A nanobody against a PPM-type phosphatase domain

A tryptophan in a loop just beyond the end of a helix was the most distinctive residue of the site. It belonged to a PPM-type phosphatase domain-containing protein from Burkholderiales, and the binder was a nanobody. All structures and binding effects described here were computed, and none was measured in a laboratory.

The target sequence, possibly one domain of the protein, was: MRAAGTSVTGPAHLSDGQDGQDALALRGWRGGWIAAVADGLGSRVNSRAGARLAVQVAQQVARQLPLQADAWRDIPAREVATRIYRRWMASVPWADKASAATTLLLLVCDAQGYARVWQIGDGLVLCRLRGKVQPITPERTGFGNQTLALGVQRAWSDWHTDSFMLQDPDDLVMLMTDGVADDLAAPVLGGFTAVVHRELQQRSRRQARRWLTHELKYWATPRHADDKTVAVVFKDK

The starting nanobody was: QVQLQESGGGLVQAGGSLRLSCAASGNTRGIFLVGWYRQAPGKEREFVAAIFRDGITEYADSVKGRFTISRDNAKNTVYLQMNSLKPEDTAVYYCASQSGGYWGQGTQVTVSS

Computed backbone of the complex, before any changes:
Amino acid sequence: MRAAGTSVTGPAHLSDGQDGQDALALRGWRGGWIAAVADGLGSRVNSRAGARLAVQVAQQVARQLPLQADAWRDIPAREVATRIYRRWMASVPWADKASAATTLLLLVCDAQGYARVWQIGDGLVLCRLRGKVQPITPERTGFGNQTLALGVQRAWSDWHTDSFMLQDPDDLVMLMTDGVADDLAAPVLGGFTAVVHRELQQRSRRQARRWLTHELKYWATPRHADDKTVAVVFKDK
Amino acid sequence: QVQLQESGGGLVQAGGSLRLSCAASGNTRGIFLVGWYRQAPGKEREFVAAIFRDGITEYADSVKGRFTISRDNAKNTVYLQMNSLKPEDTAVYYCASQSGGYWGQGTQVTVSS
Repeated sequence: MRAAGTSVTGPAHLSDGQDGQDALALRGWRGGWIAAVADGLGSRVNSRAGARLAVQVAQQVARQLPLQADAWRDIPAREVATRIYRRWMASVPWADKASAATTLLLLVCDAQGYARVWQIGDGLVLCRLRGKVQPITPERTGFGNQTLALGVQRAWSDWHTDSFMLQDPDDLVMLMTDGVADDLAAPVLGGFTAVVHRELQQRSRRQARRWLTHELKYWATPRHADDKTVAVVFKDK
Repeated sequence: QVQLQESGGGLVQAGGSLRLSCAASGNTRGIFLVGWYRQAPGKEREFVAAIFRDGITEYADSVKGRFTISRDNAKNTVYLQMNSLKPEDTAVYYCASQSGGYWGQGTQVTVSS
């Protein structure tokens, strides 16, 4: 299993001299990968710190999953989400936890390609499985402008979770913040995935990160100035 | 910033051909893909074709085999060659980069029977 990921501060934050509000954690895990992506809610004064804590907490919880494949694969998704939520709440230093509100996308993938996803809030989890590109993230069917995030008091039902197997050599999972995802119409997700996979496959780990960073830095966004974060987990040849 | 300008629309009889152009200026290095979309009166905007930086192409099922998207990098221009046109191809055609949500005035294509 290979992975590549980067986070690039958007033009709006650069022009204001502010740091980006996205966060990324990407770590090797038992021959597989842990990938976590968070997007701090832009209206919240501490959301950058909240996003960084979210990806740190998510990877810490994931690293503590059971060693045996059947045990880690069978742990209830709710239990993992609850551990992340409780640890994040304990780690945020401000009494007003909503001041640090953030989204979170978490992928845990083992060496055999068994993948599990946890999502709260906006962003896109996209996979290619046996030649079919599809979002894991559900369509918004929903209740107007309701904000889902860590730090906004919600129930387990606010999380989306899924599991699947990366079997084919071209199978992959991408995690994206809205700074990238909002620019991709559904019909172009297949072509986007194919180009990204080919470019990453032909590069070393360091060259793959440079390529991604360069693409996100120069991403043509005439009306959208958000931070941009991508993580990709894909099969090794 | 990137700027895209559509041209080449017009009136054509069914079975005829047209070639649309999408000229890019500004931050053309930041373009990962260029897509063509169309909107007929009273209908939602729909995807037609896209070309990616590496030359990969995508087509809507309704236009496969009749339309060809291509690129001239020297002119920073993407073309949509539309052959075997049908009355149902009548629409305003738009080109856009991956930063969707920017829509110019488009170019009108009218296919008469």

Numbering ran sequentially along each chain, without an antibody scheme. The tryptophan was the target's Trp219, in a loop continuing through Arg223. The helix before it carried Trp211, His214, Glu215 and Tyr218, while a helical stretch from Pro187 to Glu199 supplied a largely nonpolar face. Each step made one substitution in the template, meaning the best design so far.

The first step was F32L, in CDR1. Versus the template, it was predicted to bind worse. The binder's Phe32 had nestled among the target's Phe192, Val195, Trp211 and Trp219. Leucine kept Phe192 and Trp219 but lost the others, suggesting that it was too small for this aromatic hollow.

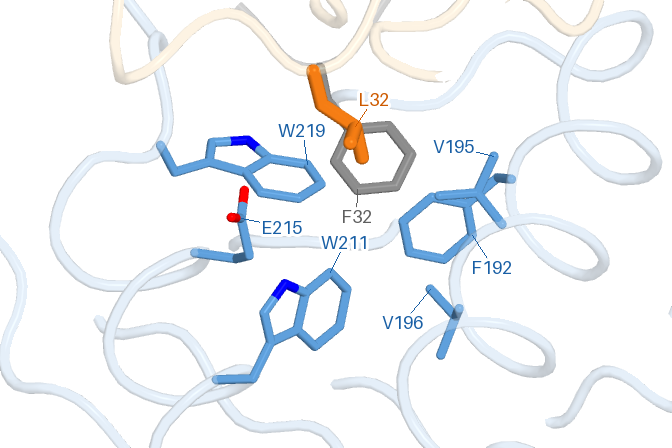
F32L with target Phe192, Val195, Trp211 and Trp219, showing the old side chain in gray, the new in orange and target residues in blue. Each close-up shows one of several predicted models, with close polar atoms joined by dashes; some don't hold up in repeat predictions, and the text doesn't count them.

E58Y, in CDR2, was computed to be unfavorable for binding. The binder's Glu58 had lain against the target's Gly191 and hydrogen-bonded to its backbone. Tyrosine did both and also touched Gly190, so the contacts did not explain the decline.

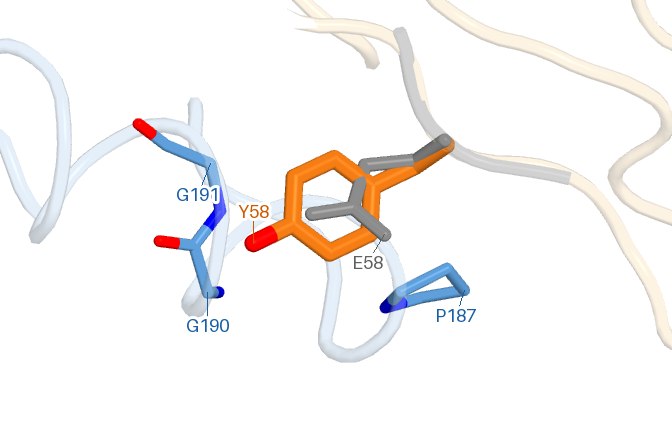
E58Y with target Pro187, Gly190 and Gly191.

The S99F mutant, altered in CDR3, was expected to bind far less avidly than the template. The binder's Ser99 had only grazed the target's Asp183. With phenylalanine, no reliable binding arrangement emerged, perhaps because a bulky ring had no room beside that acidic residue.

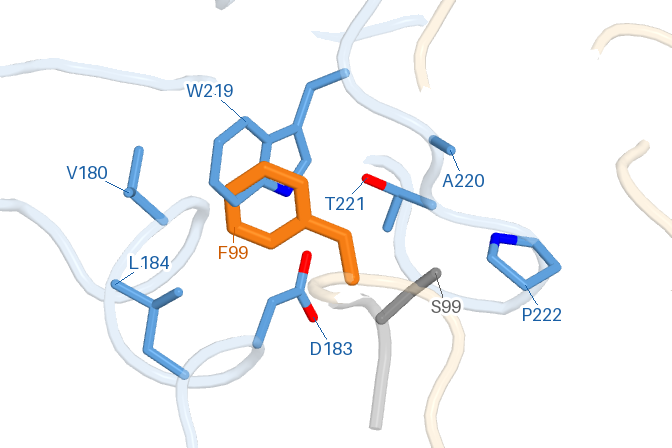
S99F laid onto the template's pose, with target Asp183, Leu184 and Trp219.

Compared with the template, Q98L gave weaker predicted binding. Gln98 of CDR3 had rested against the target's Trp219, whereas leucine merely brushed Asp183, Val188 and Trp219. The binder also lost a backbone-to-backbone hydrogen bond from its Gly30 to the target's Ala220, and its Asp54 fitted less closely against the target's Arg198. A branched side chain apparently suited the tryptophan less well than glutamine did.

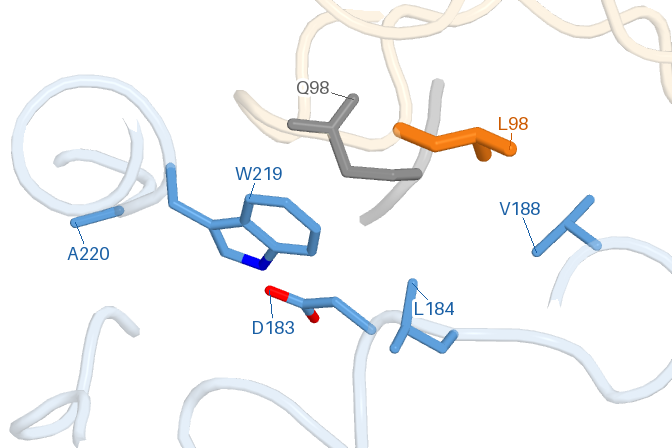
Q98L with target Asp183, Val188 and Trp219.

S99N was predicted to be about neutral for binding. Where serine had skimmed the target's Asp183, asparagine settled against Ala185. The binder's Ile56 gained contact with the target's Ala194, and its Tyr102 replaced its Val2 against the target's Ala220. Position 99 seemed to tolerate a modest polar group, but the template remained the starting design.

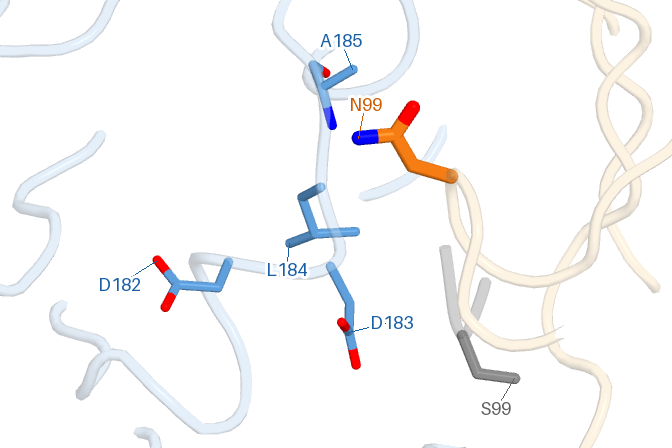
S99N with target Asp183, Leu184 and Ala185, the template laid onto the variant's pose.

The I56Y mutant was expected to bind more avidly than the template. Ile56 of CDR2 had made only glancing contact with the target's Ala194, Val195 and Arg198. Tyrosine lay against Gly191 and Ala194, whose minimal side chains probably let it approach the helix closely. The binder's Asn27 also gained a hydrogen bond to the backbone of the target's Tyr218. I56Y was carried forward.

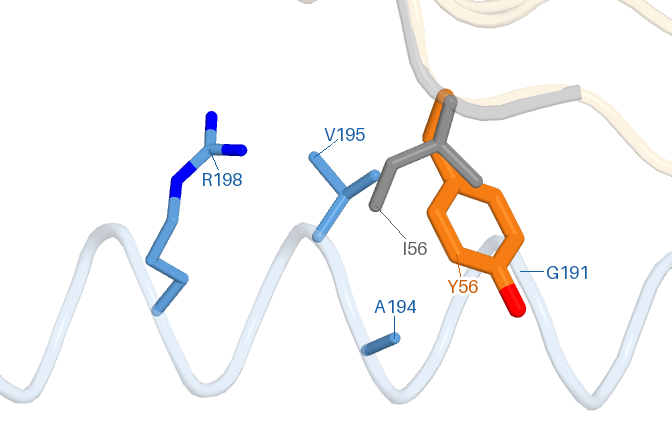
I56Y with target Gly191, Ala194, Val195 and Arg198.

Against this new template, F52L was predicted to bind far worse. Phe52 of CDR2 had covered the target's Val188, Gly191, Phe192 and Val195. Leucine reached only Gly191 and Val195, and the hydrogen bonds from the binder's Asn27 and Glu58 disappeared. A broad ring was probably needed to span neighboring turns of the helix.

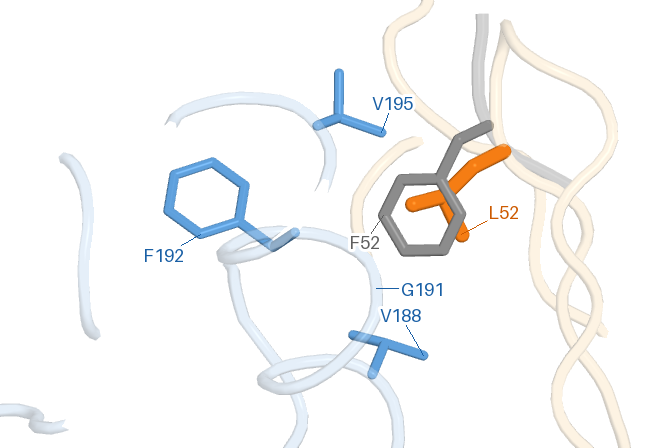
F52L with target Val188, Gly191, Phe192 and Val195.

G30T was unfavorable for predicted binding. The binder's Gly30 had made the backbone bond to the target's Ala220, while threonine held no lasting contact. The binder's Asn27 lost its bond too, and its Phe32 parted from the target's Trp219. Glycine can adopt backbone angles that threonine resists, which may have been what let CDR1 fit here.

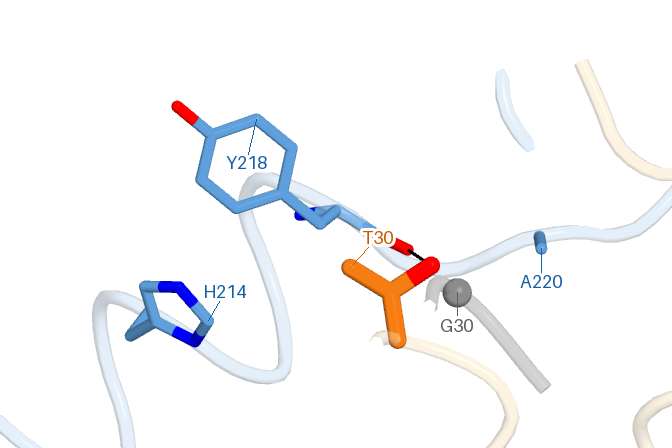
G30T with target His214, Tyr218 and Ala220.

The R29P mutant was expected to hold the target less tightly than the template did. The binder's Arg29, though hydrogen-bonded to the target's His214 at the start, had no persistent contact in this template, and neither did proline. Yet the binder's Asn27 and Gly30 lost their bonds, and its Phe32 again left the target's Trp219. Proline's rigid backbone probably distorted the loop.

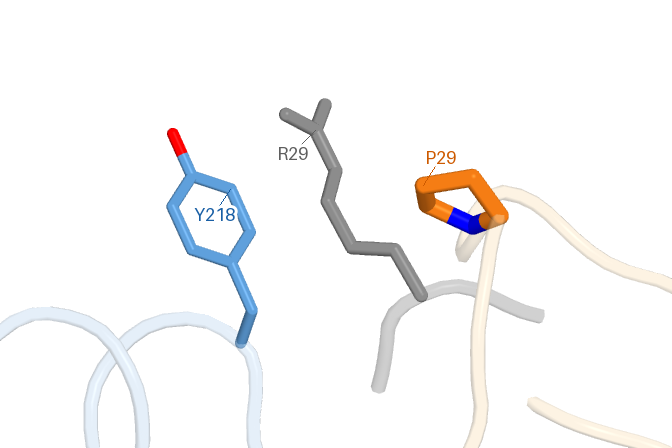
R29P with target Tyr218.

F32L was then tried with Tyr56 in place. Versus the template, it was predicted to bind far worse. Of the target residues around the phenylalanine, leucine lost Val195, Trp211 and Trp219, keeping only Phe192, and the binder's Asp54 also slipped off Val195. Both backgrounds thus pointed to a need for the larger ring.

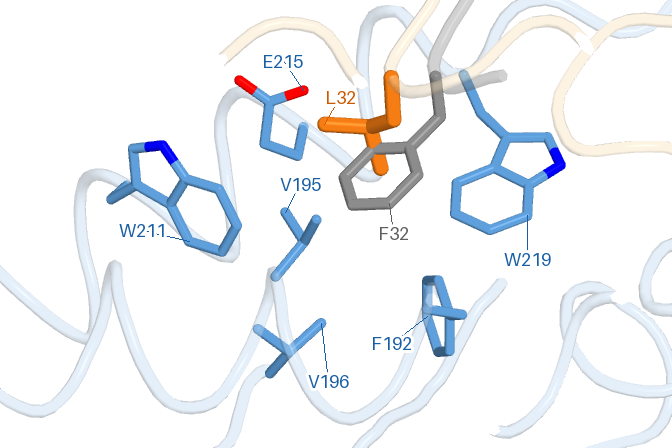
F32L in the Tyr56 template, with target Phe192, Val195, Trp211 and Trp219.

D54Q, in CDR2, was computed to be favorable for binding. The binder's Asp54 had touched the target's Val195 and formed a salt bridge with Arg198. Glutamine gave up the bridge, kept Val195 and reached Glu199, while the binder's Tyr56 gained contact with Val195. A longer, neutral side chain may have suited a spot bordered by both positive and negative charge. D54Q joined I56Y in the template.

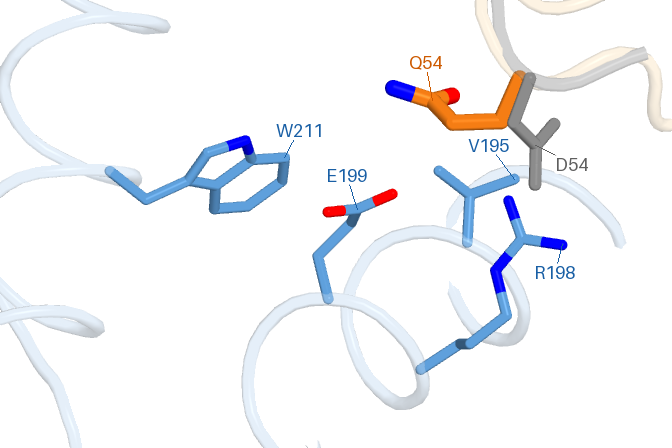
D54Q with target Val195, Arg198 and Glu199.

The R53H mutant was expected to bind far less avidly than the template. Arg53 of CDR2 had formed a salt bridge with the target's Glu215. Histidine, shorter and mostly uncharged, offered it only a hydrogen bond, apparently a poor replacement for the charge pair.

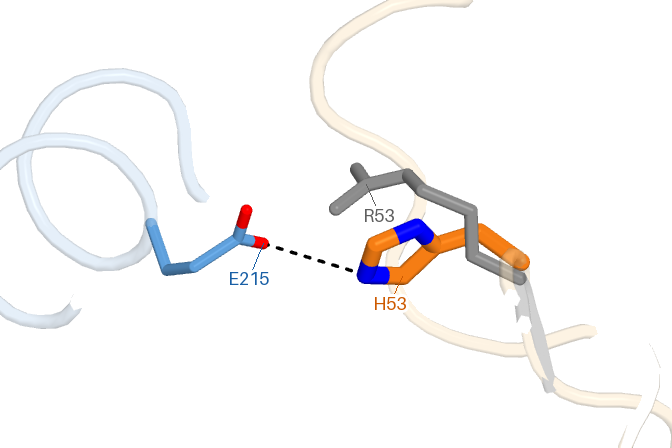
R53H with target Glu215.

Relative to the template, I31D was predicted to bind worse. At this CDR1 position, isoleucine and aspartate alike only grazed the target's Ala220. However, the binder's Gly30 lost its bond to Ala220, and its Tyr102 left the target's Arg223. The effect seemed indirect, possibly through the shape of CDR1.

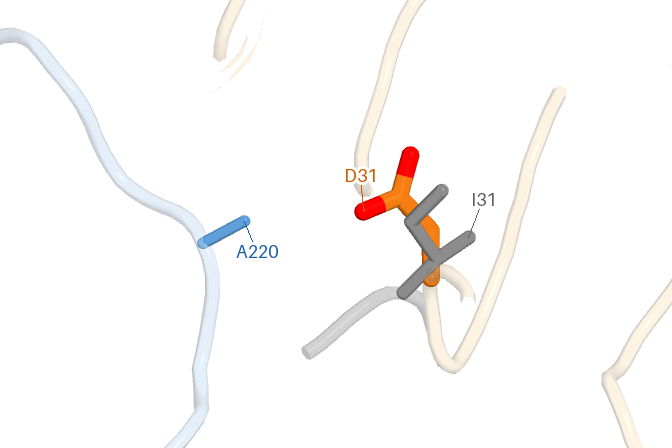
I31D with target Ala220.

R53S was computed to be strongly unfavorable for binding. The binder's salt bridge to the target's Glu215 vanished, and serine found no stable partner. Together with the histidine result, this implied that the position needed both reach and positive charge.

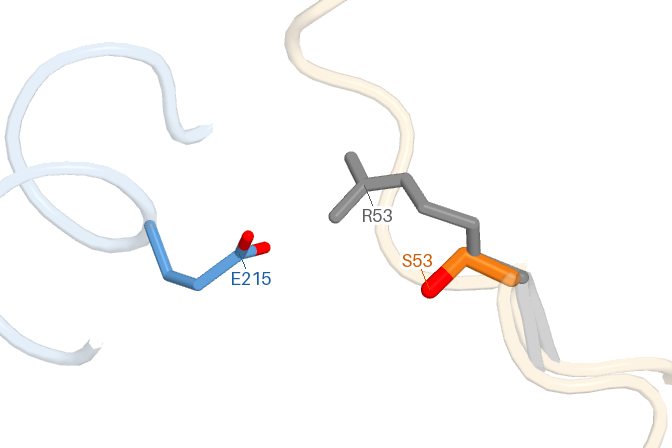
R53S with target Glu215.

The I31F mutant was expected to bind less avidly than the template. Phenylalanine met the target's Ala220 more fully than isoleucine had, and the binder's Ser99 and Tyr102 gained contacts with the target's Leu184, Ala185 and Thr221. As with aspartate, though, the Gly30 bond and the contact with the target's Arg223 were lost. The added packing apparently could not make up for a displaced CDR1 backbone.

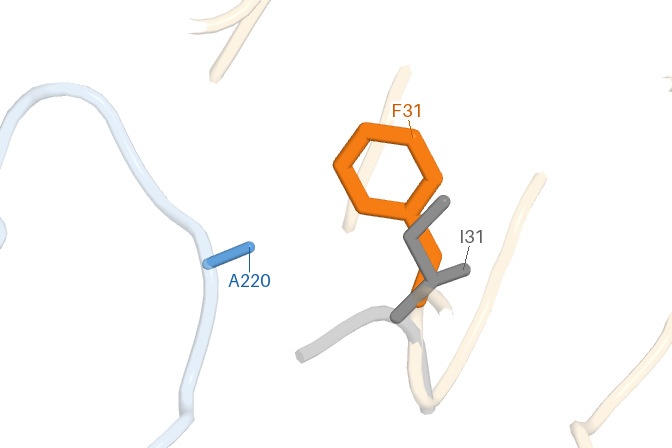
I31F with target Ala220.

Versus the template, Y56V was predicted to bind better. The binder's Tyr56 had covered the target's Gly191, Ala194 and Val195, and valine kept Gly191 and Val195. The backbone of the binder's Gln54 now hydrogen-bonded to the target's Arg198. The binder's Ser99 bonded to the backbone of the target's Asp183 and touched Leu184, although its Tyr102 left Arg223. Tyrosine and valine both reached Gly191 where isoleucine had not, so close seating on the helix probably mattered more than size. Valine was kept.

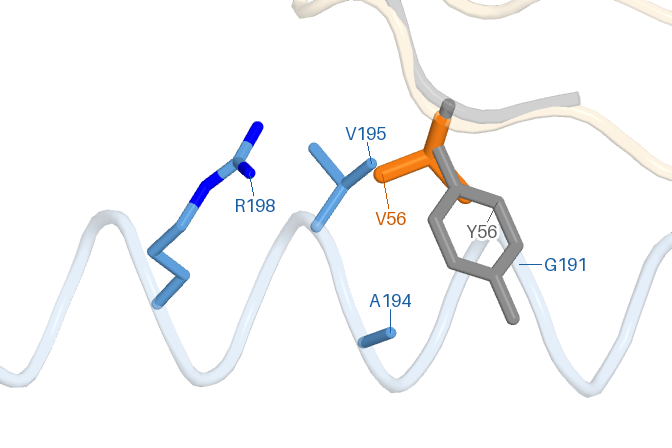
Y56V with target Gly191, Ala194, Val195 and Arg198.

The best design overall carried D54Q/I56V relative to the start. It was predicted to bind far better than the starting nanobody, with a confidently modelled interface.

Its sequence was: QVQLQESGGGLVQAGGSLRLSCAASGNTRGIFLVGWYRQAPGKEREFVAAIFRQGVTEYADSVKGRFTISRDNAKNTVYLQMNSLKPEDTAVYYCASQSGGYWGQGTQVTVSS

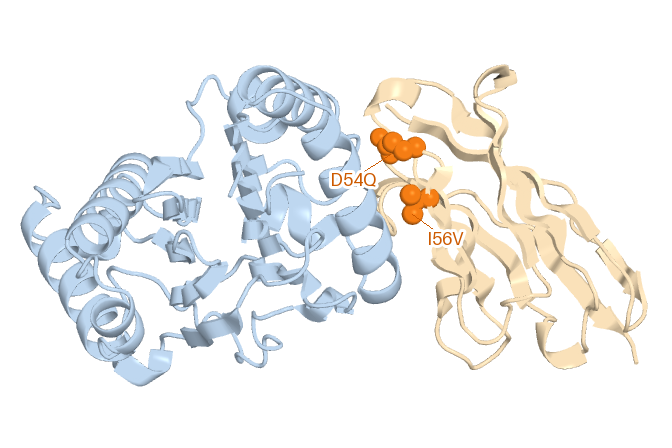
The final complex, with the target in pale blue, the binder in pale orange and the side chains that differ from the start as orange spheres.

The predictions favored a binder built around the aromatic rings of Phe32 and Phe52, the former among the target's Phe192, Trp211 and Trp219, the latter across Val188 to Val195. They also favored the binder's Arg53 paired with the target's Glu215, and a CDR1 with Gly30 bonded to the target's Ala220. Every substitution that broke that backbone bond lowered predicted binding.

Around this core, the models preferred neutral glutamine at binder position 54, compact valine at 56, glutamate at 58, glutamine at 98 against the target's Trp219, and a small polar residue at 99. They argued against leucine in place of either ring, shorter uncharged residues at 53, a bulky ring at 99, and changes at 29 to 31 that disturbed CDR1, even when those changes added contacts.